Engineer: A phenylalanine sits on one of the target's helices, among aliphatic side chains with charges nearby. The target is an HU family DNA-binding protein from Mitsuokella, possibly just one domain, and the binder is an 83-residue minibinder.

Target: MVAASLSIINHPRTIEVKPMEQKTYGLPELTAEIAKQAEVSKKDAERVIKALVSFTKETVGEGNQVRIIGFGTFKKHHAEARKGHNPQNGETIDIPAIDRLMFDSKVRY

Starting binder: DEYEEVEEIENSLEKIDDELHDKMPSKLRDQMAELGILITMIFAMRKYGFALKVQRNFIKFLKKKAKKFNKAFEEFLKELARQ

In silico complex, binder last:
Amino acid sequence: MVAASLSIINHPRTIEVKPMEQKTYGLPELTAEIAKQAEVSKKDAERVIKALVSFTKETVGEGNQVRIIGFGTFKKHHAEARKGHNPQNGETIDIPAIDRLMFDSKVRY
Amino acid sequence: DEYEEVEEIENSLEKIDDELHDKMPSKLRDQMAELGILITMIFAMRKYGFALKVQRNFIKFLKKKAKKFNKAFEEFLKELARQ
Repeated sequence: MVAASLSIINHPRTIEVKPMEQKTYGLPELTAEIAKQAEVSKKDAERVIKALVSFTKETVGEGNQVRIIGFGTFKKHHAEARKGHNPQNGETIDIPAIDRLMFDSKVRY
Repeated sequence: DEYEEVEEIENSLEKIDDELHDKMPSKLRDQMAELGILITMIFAMRKYGFALKVQRNFIKFLKKKAKKFNKAFEEFLKELARQ
């Protein structure tokens, strides 16, 4: 466990940024891991994942929140109407107000 | 019943998360988050009427992980008390 990070302040002139090797994992990889860990079929694992997504969308859509203990909370966020630009010609366009599902994470790295 | 146990685990974890989240090491917070998502999955499975065998397998998995967390959490509390 890392209780505290070594401070970059001890090396102010040379901050080495590691190249980010990003890999995106999707539903197949998540499904396989859950099926393995919970000893259920991949079909049932996939159904559970989709049920979680549906539960969250429905609950938040009704104006309620979904708290995942230790992880964060899904809630509705209202984004107000604003002005934007057409990327093809730069003309101002009206962007209407919208409600979005947002995740308020408690996770720190 | 099995859901009563799930609710007991949930209630205990909610208190820990509310009171001690920021004081726990990241590894222990990760274990708690794993339990949190499992609990949410289990309640979602009940809502959508999954076969009882599937629900029981996930509850069994939850209990196994909760046991592991409880051991790690007890060690954390002993260390905290030494401060």

Analyst: That is the target's Phe55. All structures and outcomes here are computed by a prediction model, so real binding may differ.

Engineer: Substitutions are always in the binder. The first round is p.Glu10Ala, in helix 1, where the glutamate grazes target Ile69.

Analyst: Predicted binding is unchanged. Alanine grazes Ile69 too, so the acid probably contributes little. The starting design remains the baseline.

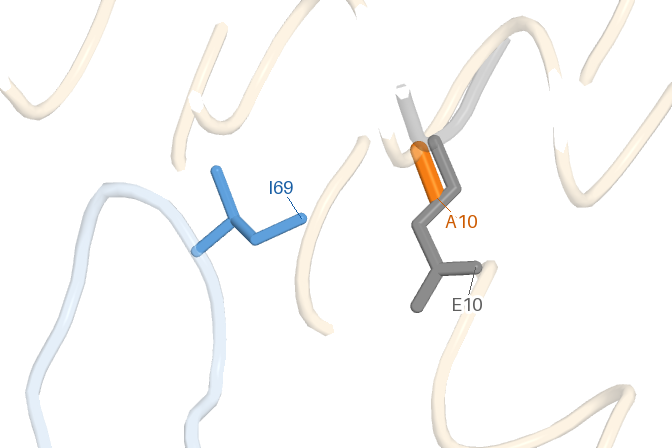
p.Glu10Ala beside target Ile69, with the old side chain gray, the new one orange and target residues blue. In every panel, a dashed line is a polar contact in that particular model; a bond that most other predictions lack is treated as absent in the text.

Engineer: What about p.Asp30His, in helix 2? The aspartate has no steady target contact.

Analyst: It improves predicted binding and becomes the baseline. Histidine has no steady contact either, so the contacts leave the gain unexplained.

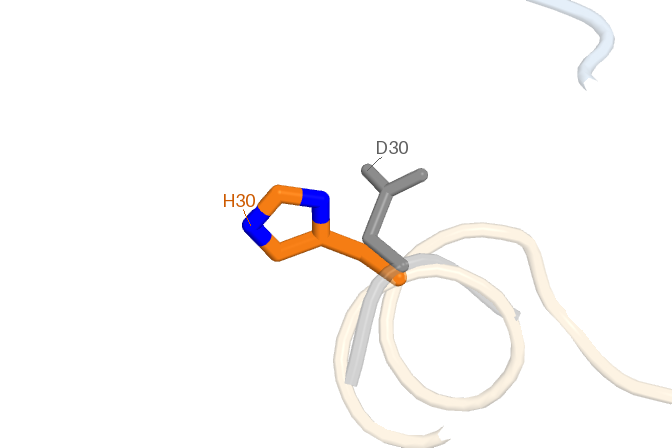
p.Asp30His, with no target residue close enough to draw.

Engineer: Next is p.Ala44Val + p.Val54Leu. Ala44 in helix 2 rests on target Ala51 and Phe55, and Val54 in helix 3 on target Asp44.

Analyst: Predicted binding is improved, and both carry forward. Val44 adds target Leu52 to its contacts, and Leu54 adds target Val40. Larger nonpolar side chains plausibly fill this greasy surface better, though neither can be credited alone.

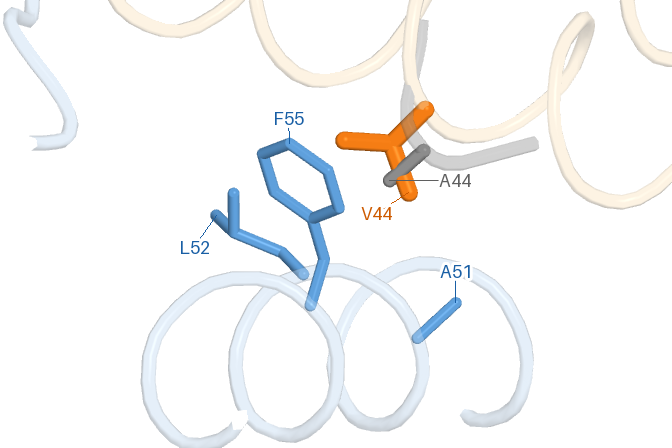
p.Ala44Val with target Ala51, Leu52 and Phe55.

Engineer: And p.His21Phe + p.Phe61Asn? His21 lies against target Gly70 and Lys106, hydrogen bonding to the latter's backbone. Phe61 covers target Gln37 and Ala38.

Analyst: The pair leaves predicted binding unchanged, so the baseline stands. Phe21 keeps the packing without the hydrogen bond, and Asn61 loses steady contact. New contacts elsewhere, including binder Phe43 on target Phe55, may compensate.

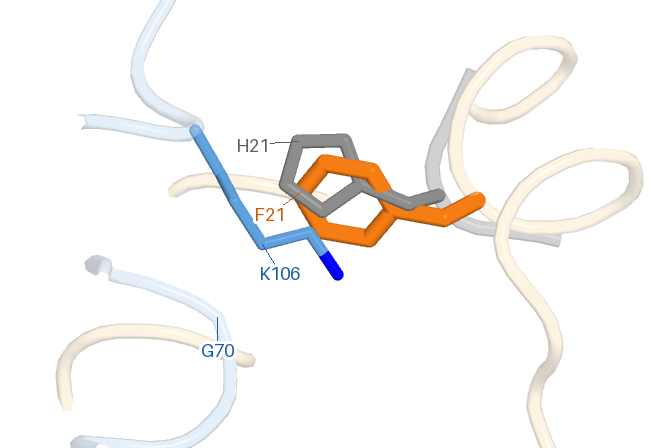
p.His21Phe with target Gly70 and Lys106.

Engineer: Now p.Glu10Ala comes up on the updated baseline, where Glu10 still brushes target Ile69.

Analyst: Again predicted binding is unchanged, and alanine is not kept. It makes the same glancing contact.

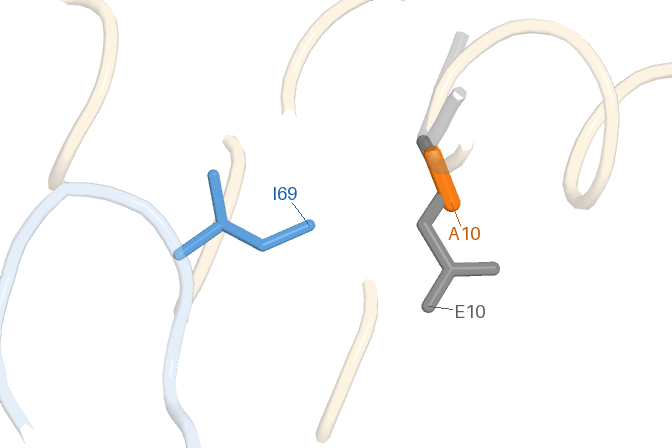
p.Glu10Ala next to target Ile69.

Engineer: How does p.Leu54His fare? The leucine sits against target Val40 and Asp44.

Analyst: Predicted binding is sharply reduced, so leucine stays. Histidine hydrogen bonds to Asp44 but loses Val40. A polar ring seems a poor replacement for hydrophobic packing here.

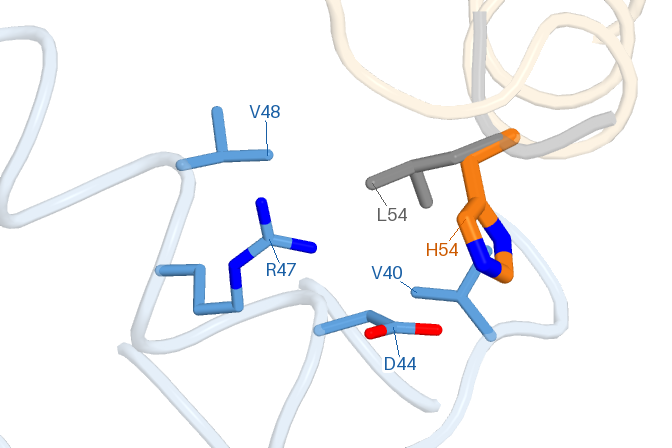
p.Leu54His among target Val40, Asp44, Arg47 and Val48.

Engineer: Then p.Phe50Gln, in the loop between helices 2 and 3. The ring lies across target Arg47, Val48 and Ala51.

Analyst: This reduces predicted binding and is dropped. Glutamine touches Arg47 and hydrogen bonds to its backbone, but gives up Val48 and Ala51. One bond apparently cannot repay the lost nonpolar cover.

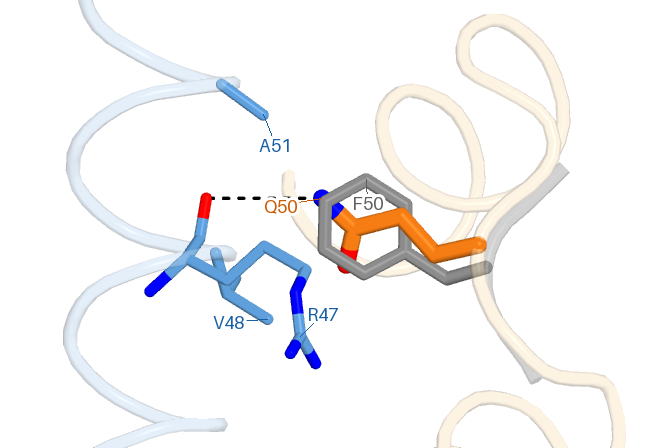
p.Phe50Gln with target Arg47, Val48 and Ala51.

Engineer: What does p.Glu10Gln do to that light touch on target Ile69?

Analyst: Predicted binding is unchanged, as is the baseline. Glutamine also just skims Ile69, suggesting that charge matters little at this position.

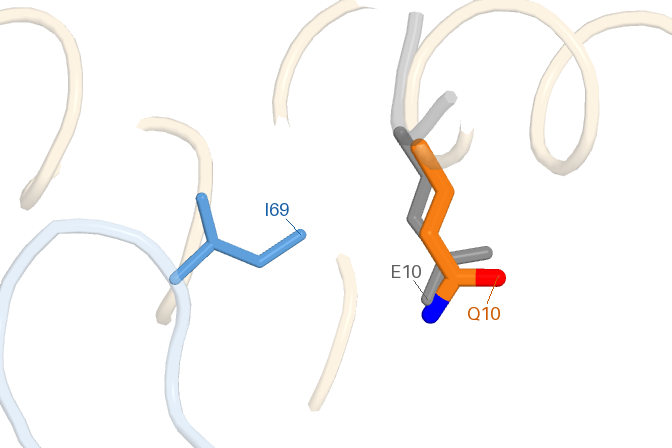
p.Glu10Gln near target Ile69.

Engineer: A turn along the helix comes p.Leu13Tyr. Leu13 currently makes only marginal contact with target Ile69.

Analyst: With predicted binding unchanged, leucine remains. Tyrosine's contact is equally marginal, so its bulk seems to go unused. Binder Asp17 loses several contacts, while binder Asp18 and His30 gain some.

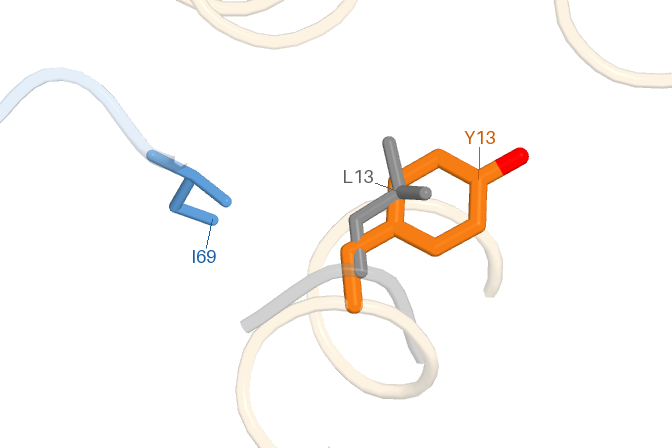
p.Leu13Tyr beside target Ile69.

Engineer: Consider p.Ala33Arg + p.Val44Leu, both in helix 2. Ala33 meets target Gly70 and Phe71, and Val44 meets target Ala51, Leu52 and Phe55.

Analyst: Predicted binding is reduced, and neither is retained. Arg33 additionally reaches target Val107, but Leu44 loses Ala51, and binder Ile37, Met41 and Tyr48 each lose a contact. Extra bulk may unseat the helix, though either substitution could be responsible.

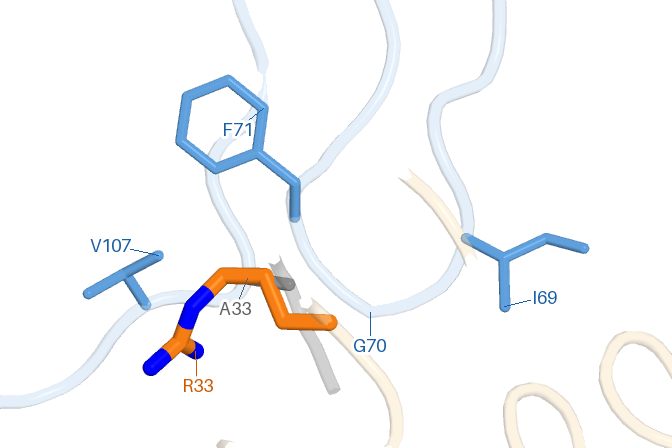
p.Ala33Arg with target Ile69, Gly70, Phe71 and Val107.

Engineer: And p.Met32Phe + p.Ile37Thr? Met32 touches target Gly70, and Ile37 touches target Ile68.

Analyst: Together they leave predicted binding unchanged and are set aside. Phe32 covers both Ile69 and Gly70 of the target, while the smaller, polar Thr37 only grazes Ile68 and Ile69. A gain and a loss may cancel.

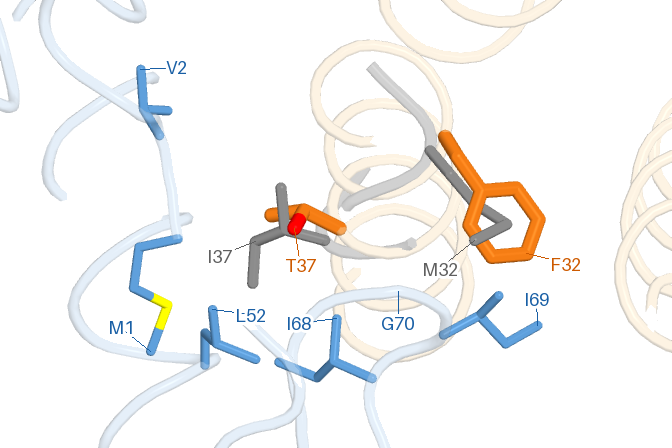
p.Met32Phe + p.Ile37Thr with target residues including Leu52, Ile68, Ile69 and Gly70.

Engineer: The next round is p.Arg29Gln. This helix 2 arginine sits near target Arg108.

Analyst: Predicted binding is improved, making this the baseline. Glutamine merely brushes target Gly70 and Arg108, so the likely benefit is relief of repulsion between positive charges. Binder His30 now hydrogen bonds to the Arg108 backbone and packs against target Tyr109, although binder Asp17 and His21 lose backbone bonds to target Lys106.

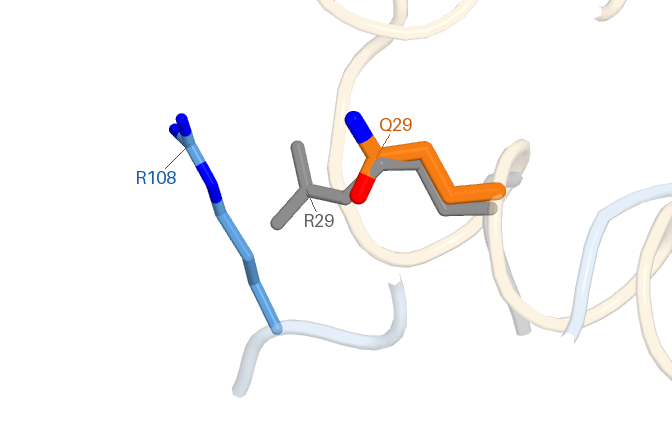
p.Arg29Gln beside target Arg108.

Engineer: What of p.Leu13Val + p.Ser26Glu? Leu13 skims target Ile69, and Ser26 skims target Arg108.

Analyst: Predicted binding comes out unchanged, so the baseline holds. Val13 settles against Ile69, and Glu26 against target Tyr109. The acid forms no salt bridge with Arg108, which may be why it adds nothing evident.

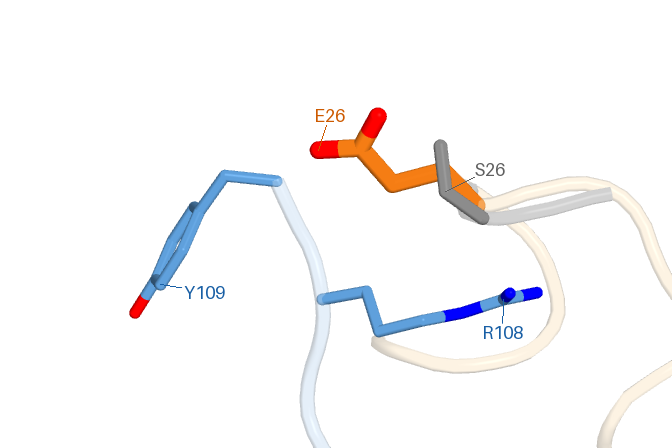
p.Ser26Glu with target Arg108 and Tyr109.

Engineer: Now p.Tyr48Arg + p.Lys64Arg. Tyr48 rests on target Ala51 and Phe55 and hydrogen bonds to target Glu58. Lys64, in helix 3, has no steady partner.

Analyst: Here predicted binding is improved, and both join the baseline. Arg48 keeps the Phe55 contact, forms a salt bridge with Glu58 and hydrogen bonds to target Ser54. Arg64 bonds to the backbone of target Gln37. Arginine's reach and hydrogen bond donors plausibly suit these polar edges, but the two contributions cannot be separated.

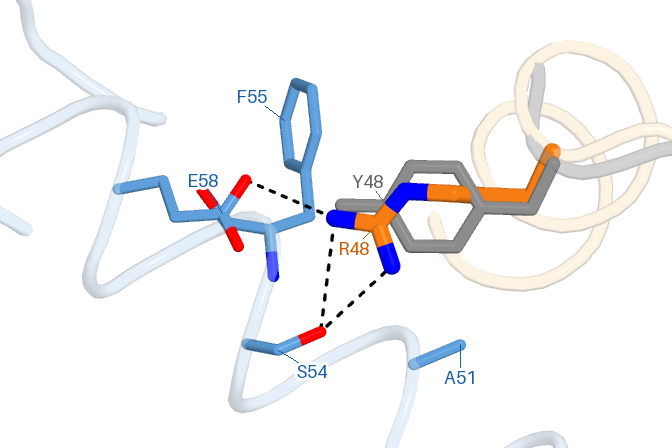
p.Tyr48Arg with target Ala51, Ser54, Phe55 and Glu58.

Engineer: How about p.Asp18Leu + p.Ile37Leu? Asp18 forms a salt bridge with target Arg67, and Ile37 contacts target Ile68 and Phe71.

Analyst: Predicted binding is unchanged, and neither goes forward. Leu18 has no steady contact, and Leu37 keeps only Ile68. Binder Glu10, Leu13 and Glu14 close onto target Ile69, perhaps offsetting those losses.

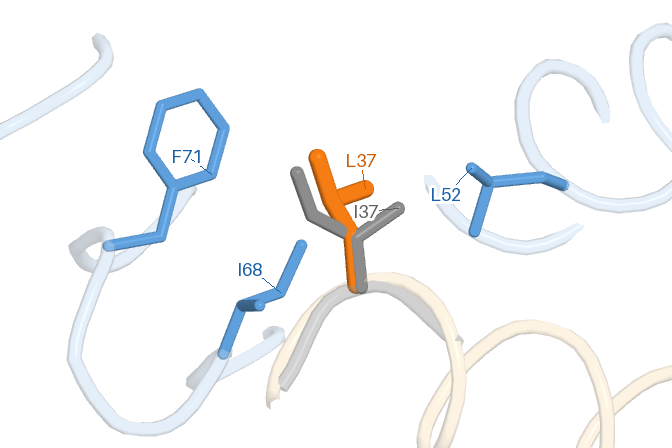
p.Ile37Leu with target Leu52, Ile68 and Phe71.

Engineer: And p.Leu54Arg? The leucine now nestles against target Val40, Asp44 and Val48.

Analyst: Predicted binding is reduced, so leucine is retained. Arginine makes a salt bridge with Asp44, but abandons both valines and approaches the like charge of target Arg47. As with histidine, a polar interaction seems not to make up for nonpolar packing.

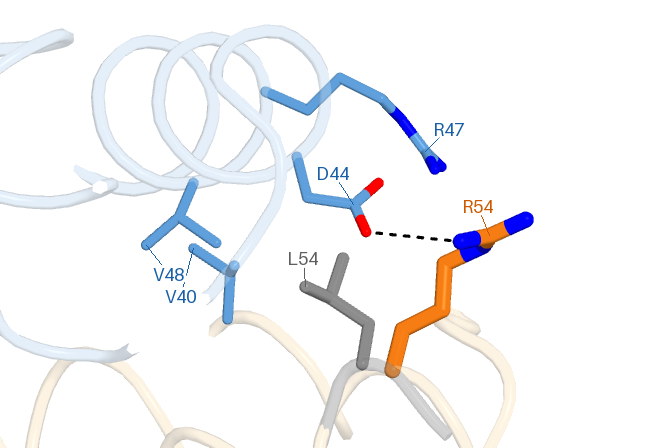
p.Leu54Arg among target Val40, Asp44, Arg47 and Val48.

Engineer: Which design is best overall?

Analyst: The one carrying p.Arg29Gln + p.Asp30His + p.Ala44Val + p.Tyr48Arg + p.Val54Leu + p.Lys64Arg. Its predicted binding is greatly improved over the start, and its interface is modelled with confidence.

Final binder: DEYEEVEEIENSLEKIDDELHDKMPSKLQHQMAELGILITMIFVMRKRGFALKLQRNFIKFLKRKAKKFNKAFEEFLKELARQ

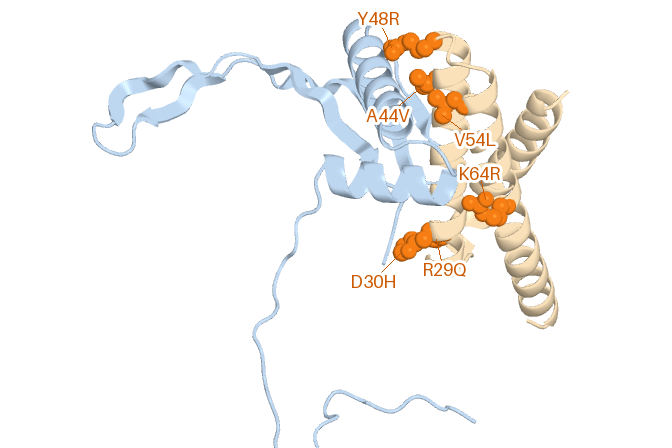
The final complex, with the target pale blue, the binder pale orange and side chains that differ from the start as orange spheres.

Engineer: So what does this target want from a binder?

Analyst: The predictions favor nonpolar cover over the target's Val40, Val48, Ala51, Leu52 and Phe55. The clearest cases are an aromatic ring at binder position 50 and leucine at 54, supported by Met41, a compact Val44 and Phe58. Binder Ala33 and Ile37 extend that packing to target Phe71 and Ile68.

Around the edges, they favor binder arginines at 48 and 64, tested only together, a neutral side chain at 29 and histidine at 30. Helix 1 offers acids to target Arg67 and Lys106, but its contacts shift with little predicted effect, and positions 10 and 13 tolerate the alternatives tried.

They disfavor a positive charge facing target Arg108, enlarging binder positions 33 and 44 together, and trading hydrophobic contact at binder 50 or 54 for a hydrogen bond or salt bridge.